Q: The target is an HTH marR-type domain-containing protein.

Target sequence: MPPTPRKMTETVTRADLEELSEFRYRLRRFLRRSEECLHAEGITPLQYMLMLHTRAFPDRDWATVGEIAERLQASSPGTVALITRCEAAGLVTRVPGAYDRRHSQVHLTPKGERCLMKVAVFHKSEVQSFGWAFRDKEE

Starting minibinder: DSEELEVIIETLSQIVRYLFLVGIISEEERNEYRRKLRSRSVEDAIEVTRLLIAAAQADNDDDDDDESEDLIFFLYILLFHLLNIRREESS

Computed backbone of the complex, before any changes:
Amino acid sequence: MPPTPRKMTETVTRADLEELSEFRYRLRRFLRRSEECLHAEGITPLQYMLMLHTRAFPDRDWATVGEIAERLQASSPGTVALITRCEAAGLVTRVPGAYDRRHSQVHLTPKGERCLMKVAVFHKSEVQSFGWAFRDKEE
Amino acid sequence: DSEELEVIIETLSQIVRYLFLVGIISEEERNEYRRKLRSRSVEDAIEVTRLLIAAAQADNDDDDDDESEDLIFFLYILLFHLLNIRREESS
């Protein structure tokens, strides 16, 4: 049975729709610009995400293979393949775990850290542009 | 630094409003996250960022990947910068 009809202002207003539209536009623009930056650095979005999850892992700056797979929400074989590609590109190194591969540690190399930091500098500027857009409308 | 932290907090506030408007978080969660962000501390900002990631991931278990993946990617970028700010404040 359908719900009783309501006024638009009781659920979603025109102002709400405008806010949703503007937020989605700015988010997609940010991500498109981020992709261009990644391309210029010669890394894929998945390689970047692997480095990001590894470097920003809670309470440390490295992560195990199993932890990366969980953060990526990806299969173990797919995660191992991605780590292998990052290792071949000189972005990470792998330190063997005590008993199995899921406990192997992944660490950023100096090259990986440099690439991540270059993208981070770009993102810092773009996040400022993102936030300023909403504030500046009230001036 | 404090200017970067402030911009990230404002951005997080916009994300909290967005997730509330699209129904992914409740009014109670929105109010809680807004309260935490008013402290202007990096630790509370980190906590809110992690909570927003979890909310977006839980809602994304279905096949609506593009919008949720975009937001989750953005939130992890914010988290990375917050963790860097925390490290600098601990020195």
């Amino acid at each position: 049975m359908p719900p009783t009809p309501r006024k638009m202002t009781e659920t979603v207003t025109r102002a709400d729709l405008e806010e949703l539209s503007e937020f989605r536009y700015r988010l997609r623009r940010f991500l498109r610009r981020s992709e261009e930056c990644l391309h210029a650095e010669g890394i894929t979005p998945l390689q970047y995400m692997l480095m990001l999850h590894t470097r920003a892992f809670p309470d440390r700056d490295w992560a195990t293979v199993g932890e990366i797979a969980e953060r990526l929400q990806a299969s173990s074989p797919g995660t191992v393949a991605l780590i292998t590609r990052c290792e071949a590109a000189g972005l990470v190194t792998r330190v063997p775990g005590a008993y199995d591969r899921r406990h192997s540690q992944v660490h950023l190399t100096p090259k990986g850290e440099r690439c991540l930091m270059k993208v981070a500098v770009f993102h810092k500027s773009e996040v400022q542009s993102f936030g300023w857009a909403f504030r500046d409308k009230e001036e | 630094d404090s200017e970067e932290l402030e911009v990230i907090i404002e951005t997080l506030s916009q994300i909290v409003r967005y997730l509330f408007l699209v129904g992914i978080i409740s009014e109670e969660e929105r109010n809680e996250y807004r309260r935490k962000l008013r402290s202007r501390s990096v630790e509370d900002a980190i906590e809110v960022t992690r909570l927003l990631i979890a909310a977006a991931q839980a809602d994304n278990d279905d096949d609506d990947d593009d919008e949720s993946e975009d937001l989750i990617f953005f939130l992890y970028i914010l988290l990375f910068h917050l963790l860097n700010i925390r490290r600098e404040e601990s020195s």

A: All structures and binding effects here are computed predictions, not measurements.

Q: The first step mutates binder helix 1: Gln14 to Val and Tyr18 to Trp. Gln14 touches target Phe134, and Tyr18 touches target Leu20, Phe23 and Arg24. Does the variant retain less predicted affinity than the start?

A: Yes, it is predicted to retain less, so the start remains the baseline. Both positions keep their partners and Val14 adds target Phe23, but binder Leu21 and Leu71 lose contacts. The bulkier tryptophan may disturb nearby packing.

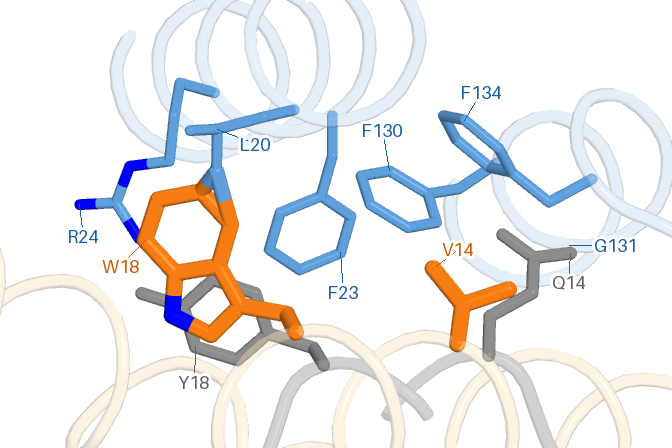
Tyr18 to Trp and Gln14 to Val, old side chains gray and new ones orange, with target Leu20, Phe23, Arg24 and Phe134 in blue. Dashes in these pictures mark polar contacts in a single prediction; a bond that most other predictions lack is treated as absent in the text.

Q: What's the verdict on Glu4 to Phe with Tyr18 to Phe? Glu4, also in helix 1, forms a salt bridge with target Lys124.

A: Favorable: predicted binding is stronger, and this becomes the baseline. Phe4 lies against target Lys124, Val127 and Gln128, while Phe18 keeps tyrosine's partners. Broader nonpolar contact may outweigh the lost bridge, though either mutation could be responsible.

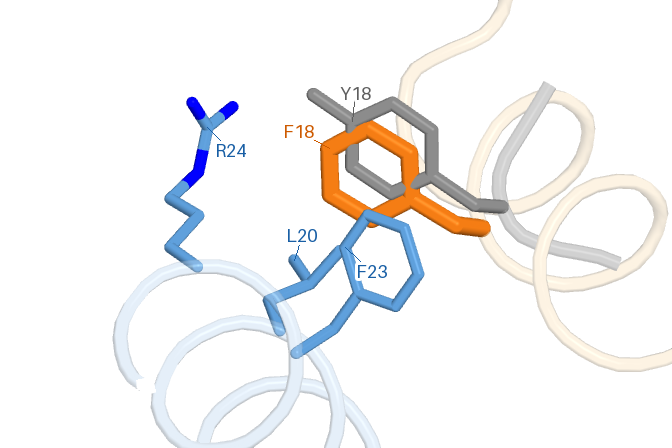
Tyr18 to Phe beside target Leu20, Phe23 and Arg24.

Q: In helix 4, Phe74 touches target Leu27, Phe30 and Phe130, and Ile77 touches target Phe30 and His123. Is Phe74 to Gln with Ile77 to Tyr expected to harm binding?

A: Yes, the predicted harm is large. The binder cannot be placed reliably, so its new contacts are unknown. Polar groups probably suit this greasy patch poorly.

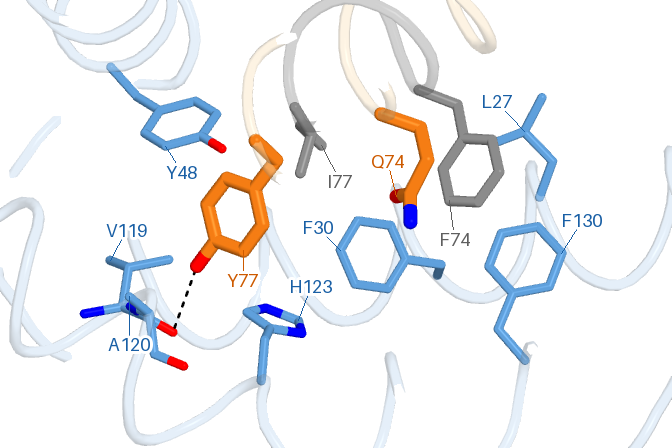
Phe74 to Gln and Ile77 to Tyr, with target Leu27, Phe30, His123 and Phe130.

Q: Also in helix 4, Glu67 pairs with target Arg24, and Phe80 touches target Leu52, Ala56 and Leu116. Is the variant with Glu67 to Arg and Phe80 to Leu predicted to bind less well than the baseline?

A: Yes, less well in the predictions. Arg67 puts a positive charge against target Arg24, and Leu80 keeps only Leu52. Repulsion and reduced packing may both contribute.

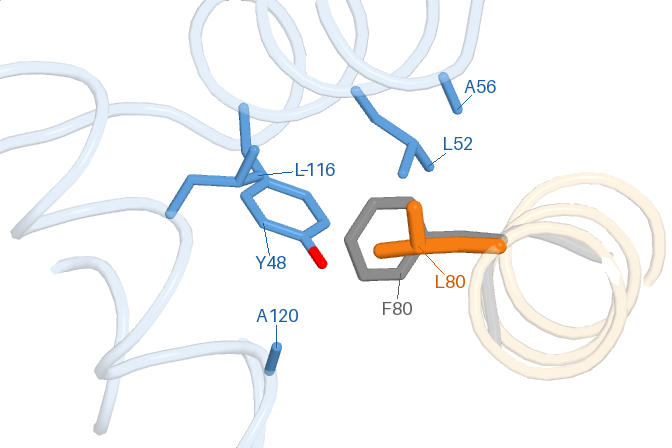
Phe80 to Leu beside target Leu52, Ala56 and Leu116.

Q: Does Ile15 to Thr with Gly23 to Tyr raise computed affinity? Ile15 in helix 1 meets target Phe23, while Gly23, in a loop, grazes target Arg6, Lys7 and Met8.

A: No, predicted affinity is about unchanged, so neither is kept. Thr15 still meets Phe23, and Tyr23 only brushes target Thr11 and Val12, probably too lightly to matter.

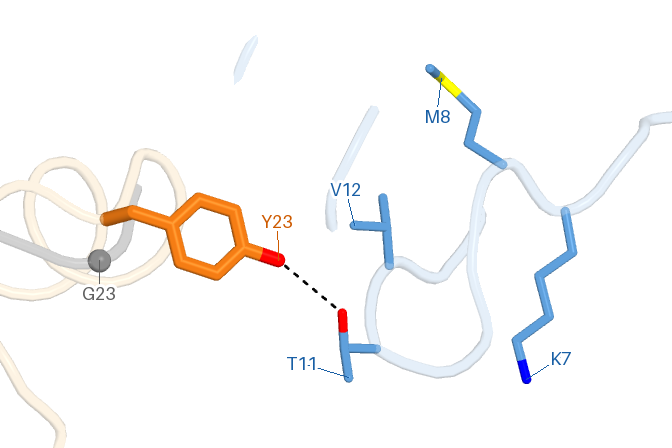
Gly23 to Tyr near target Lys7, Met8, Thr11 and Val12.

Q: Next come Glu10 to Asp and Phe80 to Ile. Glu10 in helix 1 forms a salt bridge with target Arg135. Is the variant expected to retain less affinity?

A: Yes, less is predicted. The shorter Asp10 hardly reaches Arg135. Ile80 touches target Leu52 and Arg55 but loses Ala56 and Leu116, although binder Leu83 picks up Ala56. Both positions may need more reach.

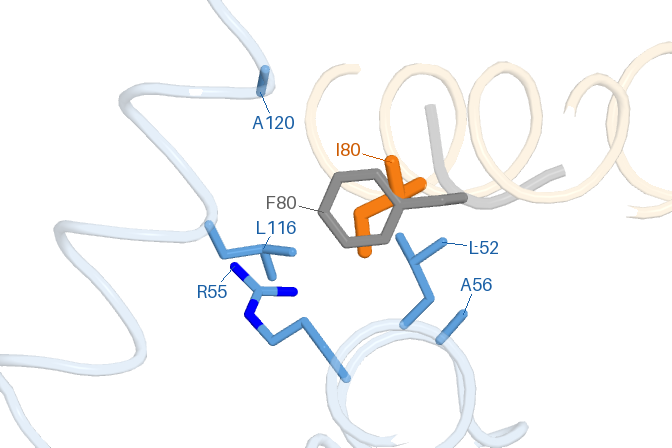
Phe80 to Ile beside target Leu52, Arg55, Ala56 and Leu116.

Q: What's the verdict on Leu78 to Tyr with Leu83 to Ala, in helix 4? Leu78 rests on target Val127, and Leu83 skims target Ala56.

A: Unfavorable: weaker predicted binding. Those contacts persist, but binder Val7 loses target Val127 and binder Leu71 loses target Phe23. The larger tyrosine may nudge the helices out of place.

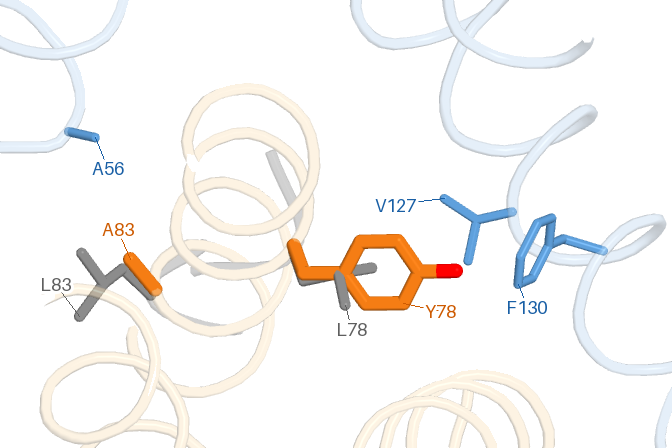
Leu78 to Tyr and Leu83 to Ala, with target Ala56, Val127 and Phe130.

Q: Is Ile77 to Phe with Phe80 to Trp likely to be harmful? These enlarge the side chains touching target Phe30 and Leu52, respectively.

A: Yes, predicted binding is far weaker. Phe77 keeps target Phe30 and His123, Trp80 trades target Leu116 for Ala120, and binder Glu10 loses its salt bridge. Crowding is plausible, but the contacts don't explain so large a drop.

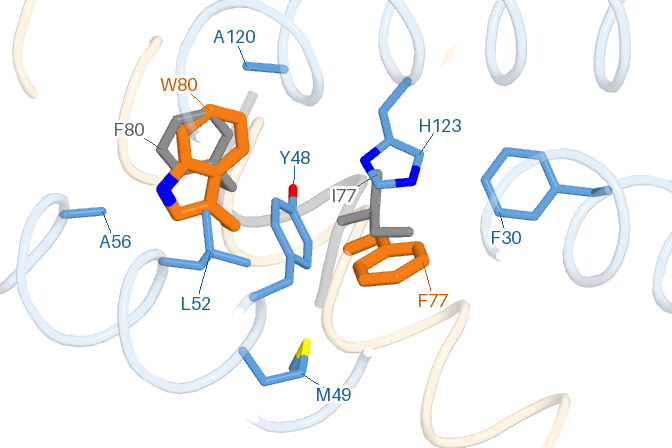
Ile77 to Phe and Phe80 to Trp, with target Phe30, Leu52, Ala120 and His123.

Q: Is the variant with Phe80 to Val and Leu83 to Val, both beside target Ala56, predicted to bind less well?

A: Yes, modelled binding is weaker. Both valines touch Ala56 and Val80 keeps target Leu52, but the contact with target Leu116 and binder Glu10's bridge disappear. Valine may be too short to replace the ring.

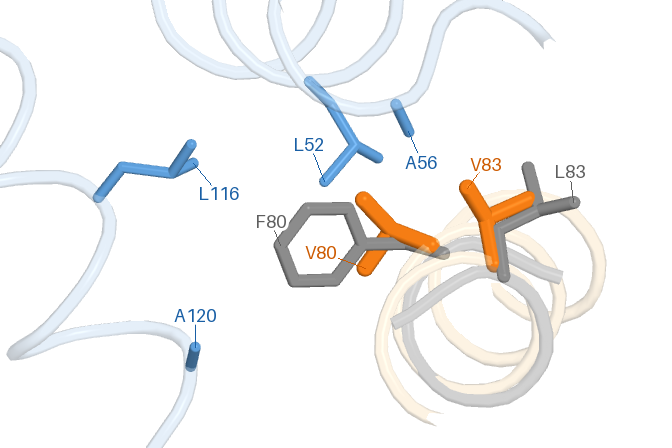
Phe80 to Val and Leu83 to Val, with target Leu52, Ala56 and Leu116.

Q: Does Ile8 to Val with Ile24 to Pro improve predicted affinity? Ile8 in helix 1 grazes target Val127, and loop residue Ile24 has no lasting target contact.

A: No, computed affinity is much the same. Both positions remain peripheral, which may explain it, although binder Asp1 and Glu10 lose their salt bridges.

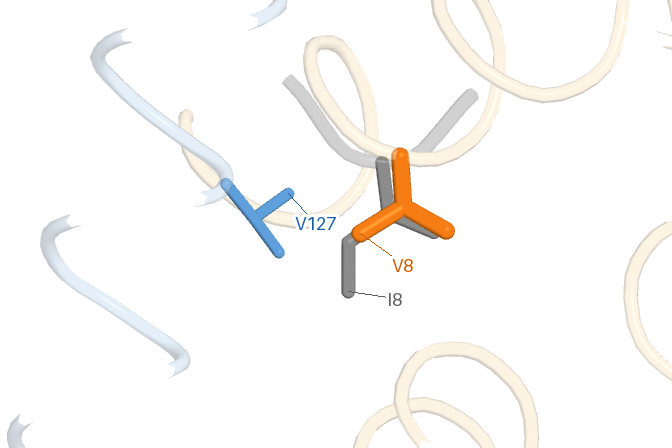
Ile8 to Val beside target Val127.

Q: Does Asp59 to Glu with Phe74 to Ser retain less modelled affinity? Asp59 in helix 3 brushes target Arg6, while Phe74 sits among target Leu27, Phe30 and Phe130.

A: Yes, it is expected to retain less. Glu59 has no stable partner, Ser74 only skims the patch, and binder Thr11 loses target Phe130, among other shifts. Removing the ring probably leaves a hydrophobic gap.

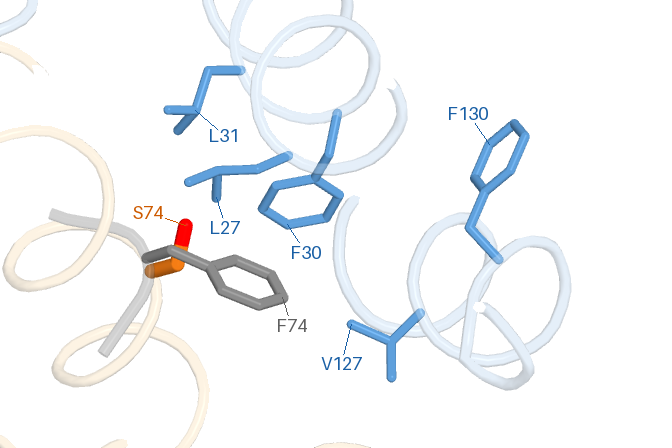
Phe74 to Ser beside target Leu27, Phe30, Leu31 and Phe130.

Q: What's the verdict on Glu10 to Met with Tyr76 to Asn? Glu10 pairs with target Arg135, and Tyr76 in helix 4 touches target Met49 and His53.

A: Favorable: predicted binding strengthens, and both join Phe4 and Phe18 in the baseline. Met10 lies along target Arg135 and Glu138, while Asn76 keeps tyrosine's partners. Neutral methionine may suit those mixed charges, but its contribution cannot be separated from Asn76's.

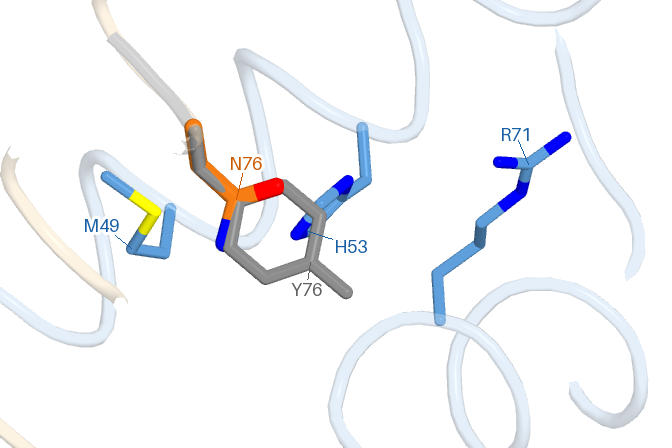
Tyr76 to Asn beside target Met49, His53 and Arg71.

Q: Is Leu78 to Val with Phe80 to Trp likely to hurt? Leu78 touches target Val127, and Phe80 now touches target Leu52 and Leu116.

A: No, it is predicted to be neutral, and the baseline stays. Val78 loses Val127, while Trp80 keeps its partners and adds target Met117 and Ala120, so the effects may cancel. Since tryptophan can fit, the earlier large drop may reflect Phe77 or that combination.

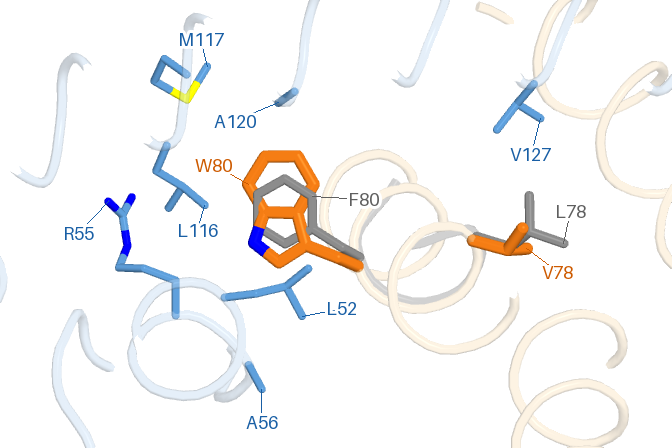
Leu78 to Val and Phe80 to Trp, with target Leu52, Leu116, Met117, Ala120 and Val127.

Q: Is the variant with Leu21 to His and Arg87 to Gln expected to bind less well? Leu21 in helix 1 touches target Asp16 and Leu20. Arg87 in helix 4 bridges to target Asp61 but sits near target Arg55.

A: No, about as well in the predictions. His21 keeps only Leu20. Gln87 gives up both an attraction and a repulsion, which may balance.

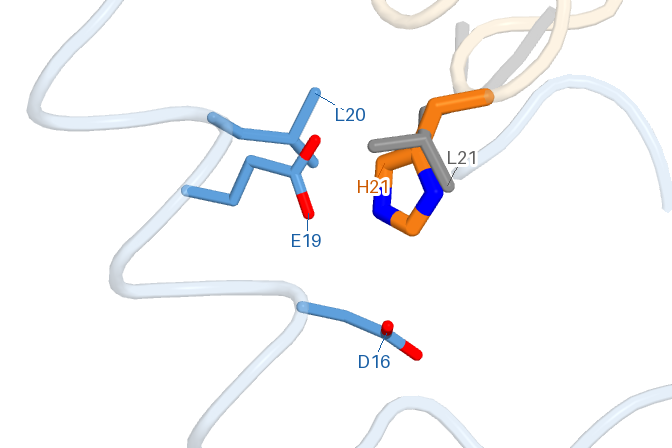
Leu21 to His beside target Asp16, Glu19 and Leu20.

Q: In helix 1, Glu3 grazes target Trp132, and Gln14 touches target Phe23 and Phe134. Is Glu3 to Met with Gln14 to Asn expected to gain affinity?

A: No, predicted affinity holds level. Met3 settles against Trp132 while the shorter Asn14 loses Phe23, possibly an even trade.

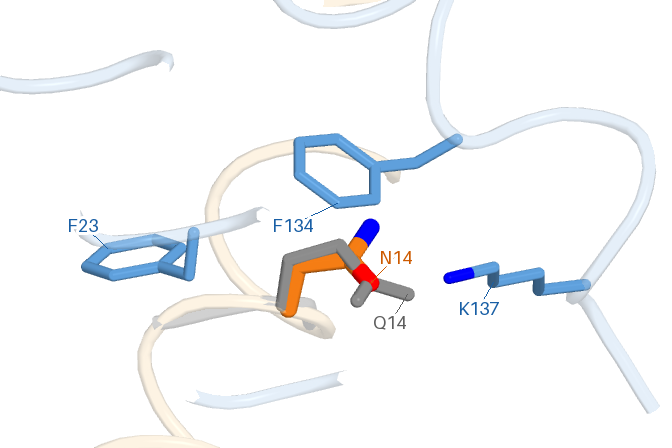
Gln14 to Asn beside target Phe23, Phe134 and Lys137.

Q: At the binder's N-terminus, Asp1 pairs with target Lys124. Does Asp1 to Glu, with Glu3 to Asp near target Trp132, retain less predicted affinity?

A: No, computed affinity is about the same. Neither new residue holds a target contact, suggesting that this tip contributes little.

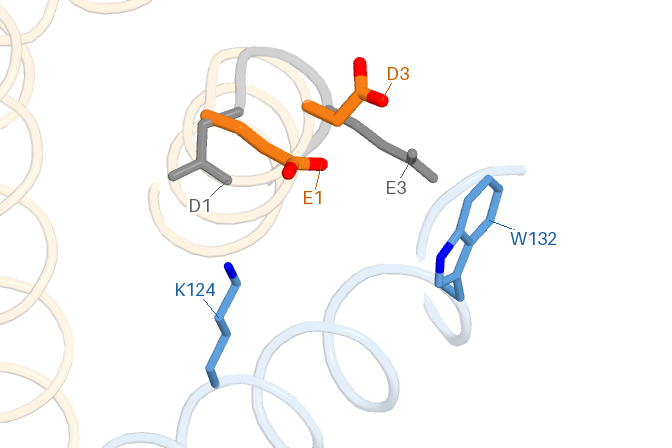
Asp1 to Glu and Glu3 to Asp, with target Lys124 and Trp132.

Q: What's the verdict on Gln14 to Lys with Phe73 to Tyr? Phe73 in helix 4 touches target Leu31, Pro45, Tyr48 and Met49.

A: Indifferent: no real change is predicted. Lys14 loses target Phe23 but bridges to target Glu138. Tyr73 hydrogen-bonds to target Ser34 but loses Pro45 and Tyr48. The polar gains may merely offset lost packing.

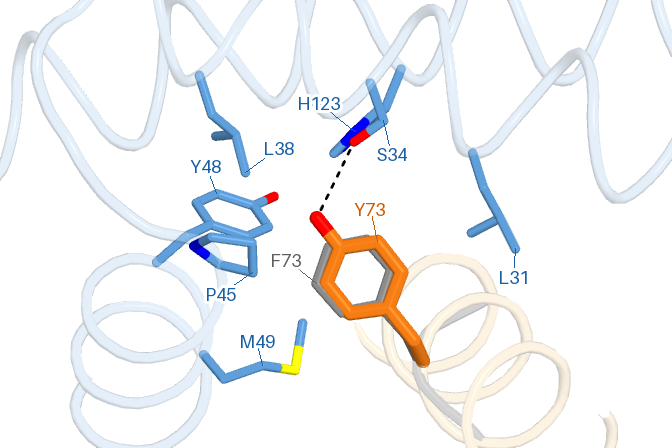
Phe73 to Tyr beside target Leu31, Ser34, Pro45, Tyr48 and Met49.

Q: Is Ile15 to Val with Gln57 to Ser likely to be harmful? Ile15 meets target Phe23, and Gln57 in helix 3 brushes target Gln73.

A: No, the prediction is neutral. Val15 still reaches Phe23, and Ser57 gives up a contact that is probably marginal.

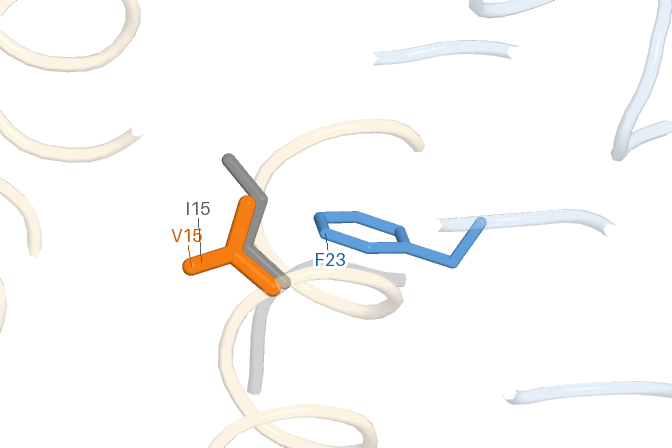
Ile15 to Val beside target Phe23.

Q: Is the variant with Asp1 to Ser and Gln14 to Lys predicted to bind less well? Asp1 pairs with target Lys124, and Gln14 touches target Phe23 and Phe134.

A: No, it is expected to bind about as well. Ser1 loses the bridge, while Lys14 keeps Phe134 and again trades Phe23 for target Glu138. That new salt bridge seems to bring little net benefit.

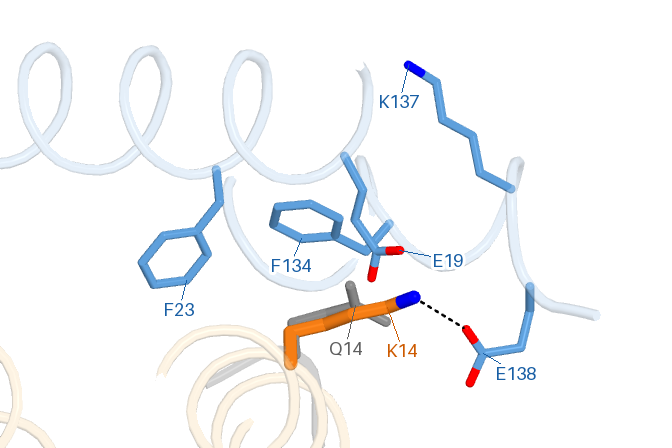
Gln14 to Lys beside target Phe23, Phe134 and Glu138.

Q: Which design is best overall?

A: The predictions favor the baseline carrying Glu4 to Phe, Glu10 to Met, Tyr18 to Phe and Tyr76 to Asn, whose interface is modelled with confidence.

Final sequence: DSEFLEVIIMTLSQIVRFLFLVGIISEEERNEYRRKLRSRSVEDAIEVTRLLIAAAQADNDDDDDDESEDLIFFLNILLFHLLNIRREESS

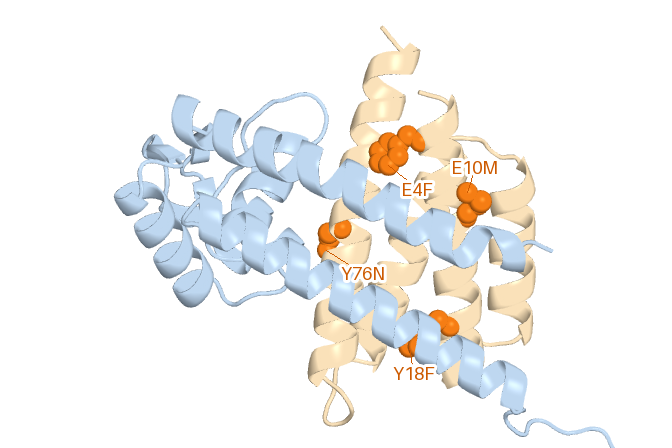
The final complex, with the target pale blue, the binder pale orange and side chains that differ from the start as orange spheres.

Q: What does this target want from a binder?

A: The predictions favor a largely hydrophobic face on helices 1 and 4, though paired mutations make each position's role an inference. On helix 4, they favor aromatic Phe74 against target Leu27, Phe30 and Phe130, aliphatic Ile77 against target Phe30 and His123, and a ring at binder position 80 reaching target Leu52 and Leu116.

On helix 1, they favor Phe4 near target Val127 together with Phe18 near target Phe23, and Met10 along target Arg135 together with the smaller, polar Asn76 on helix 4. Binder positions 1, 3 and 15 tolerate the substitutions tried, and new polar contacts from positions 14 and 73 bring no clear gain.

The predictions argue against small or polar residues at binder position 74, rings at 77 or 78, shorter aliphatic side chains at 80, and a positive charge at 67, where glutamate complements target Arg24.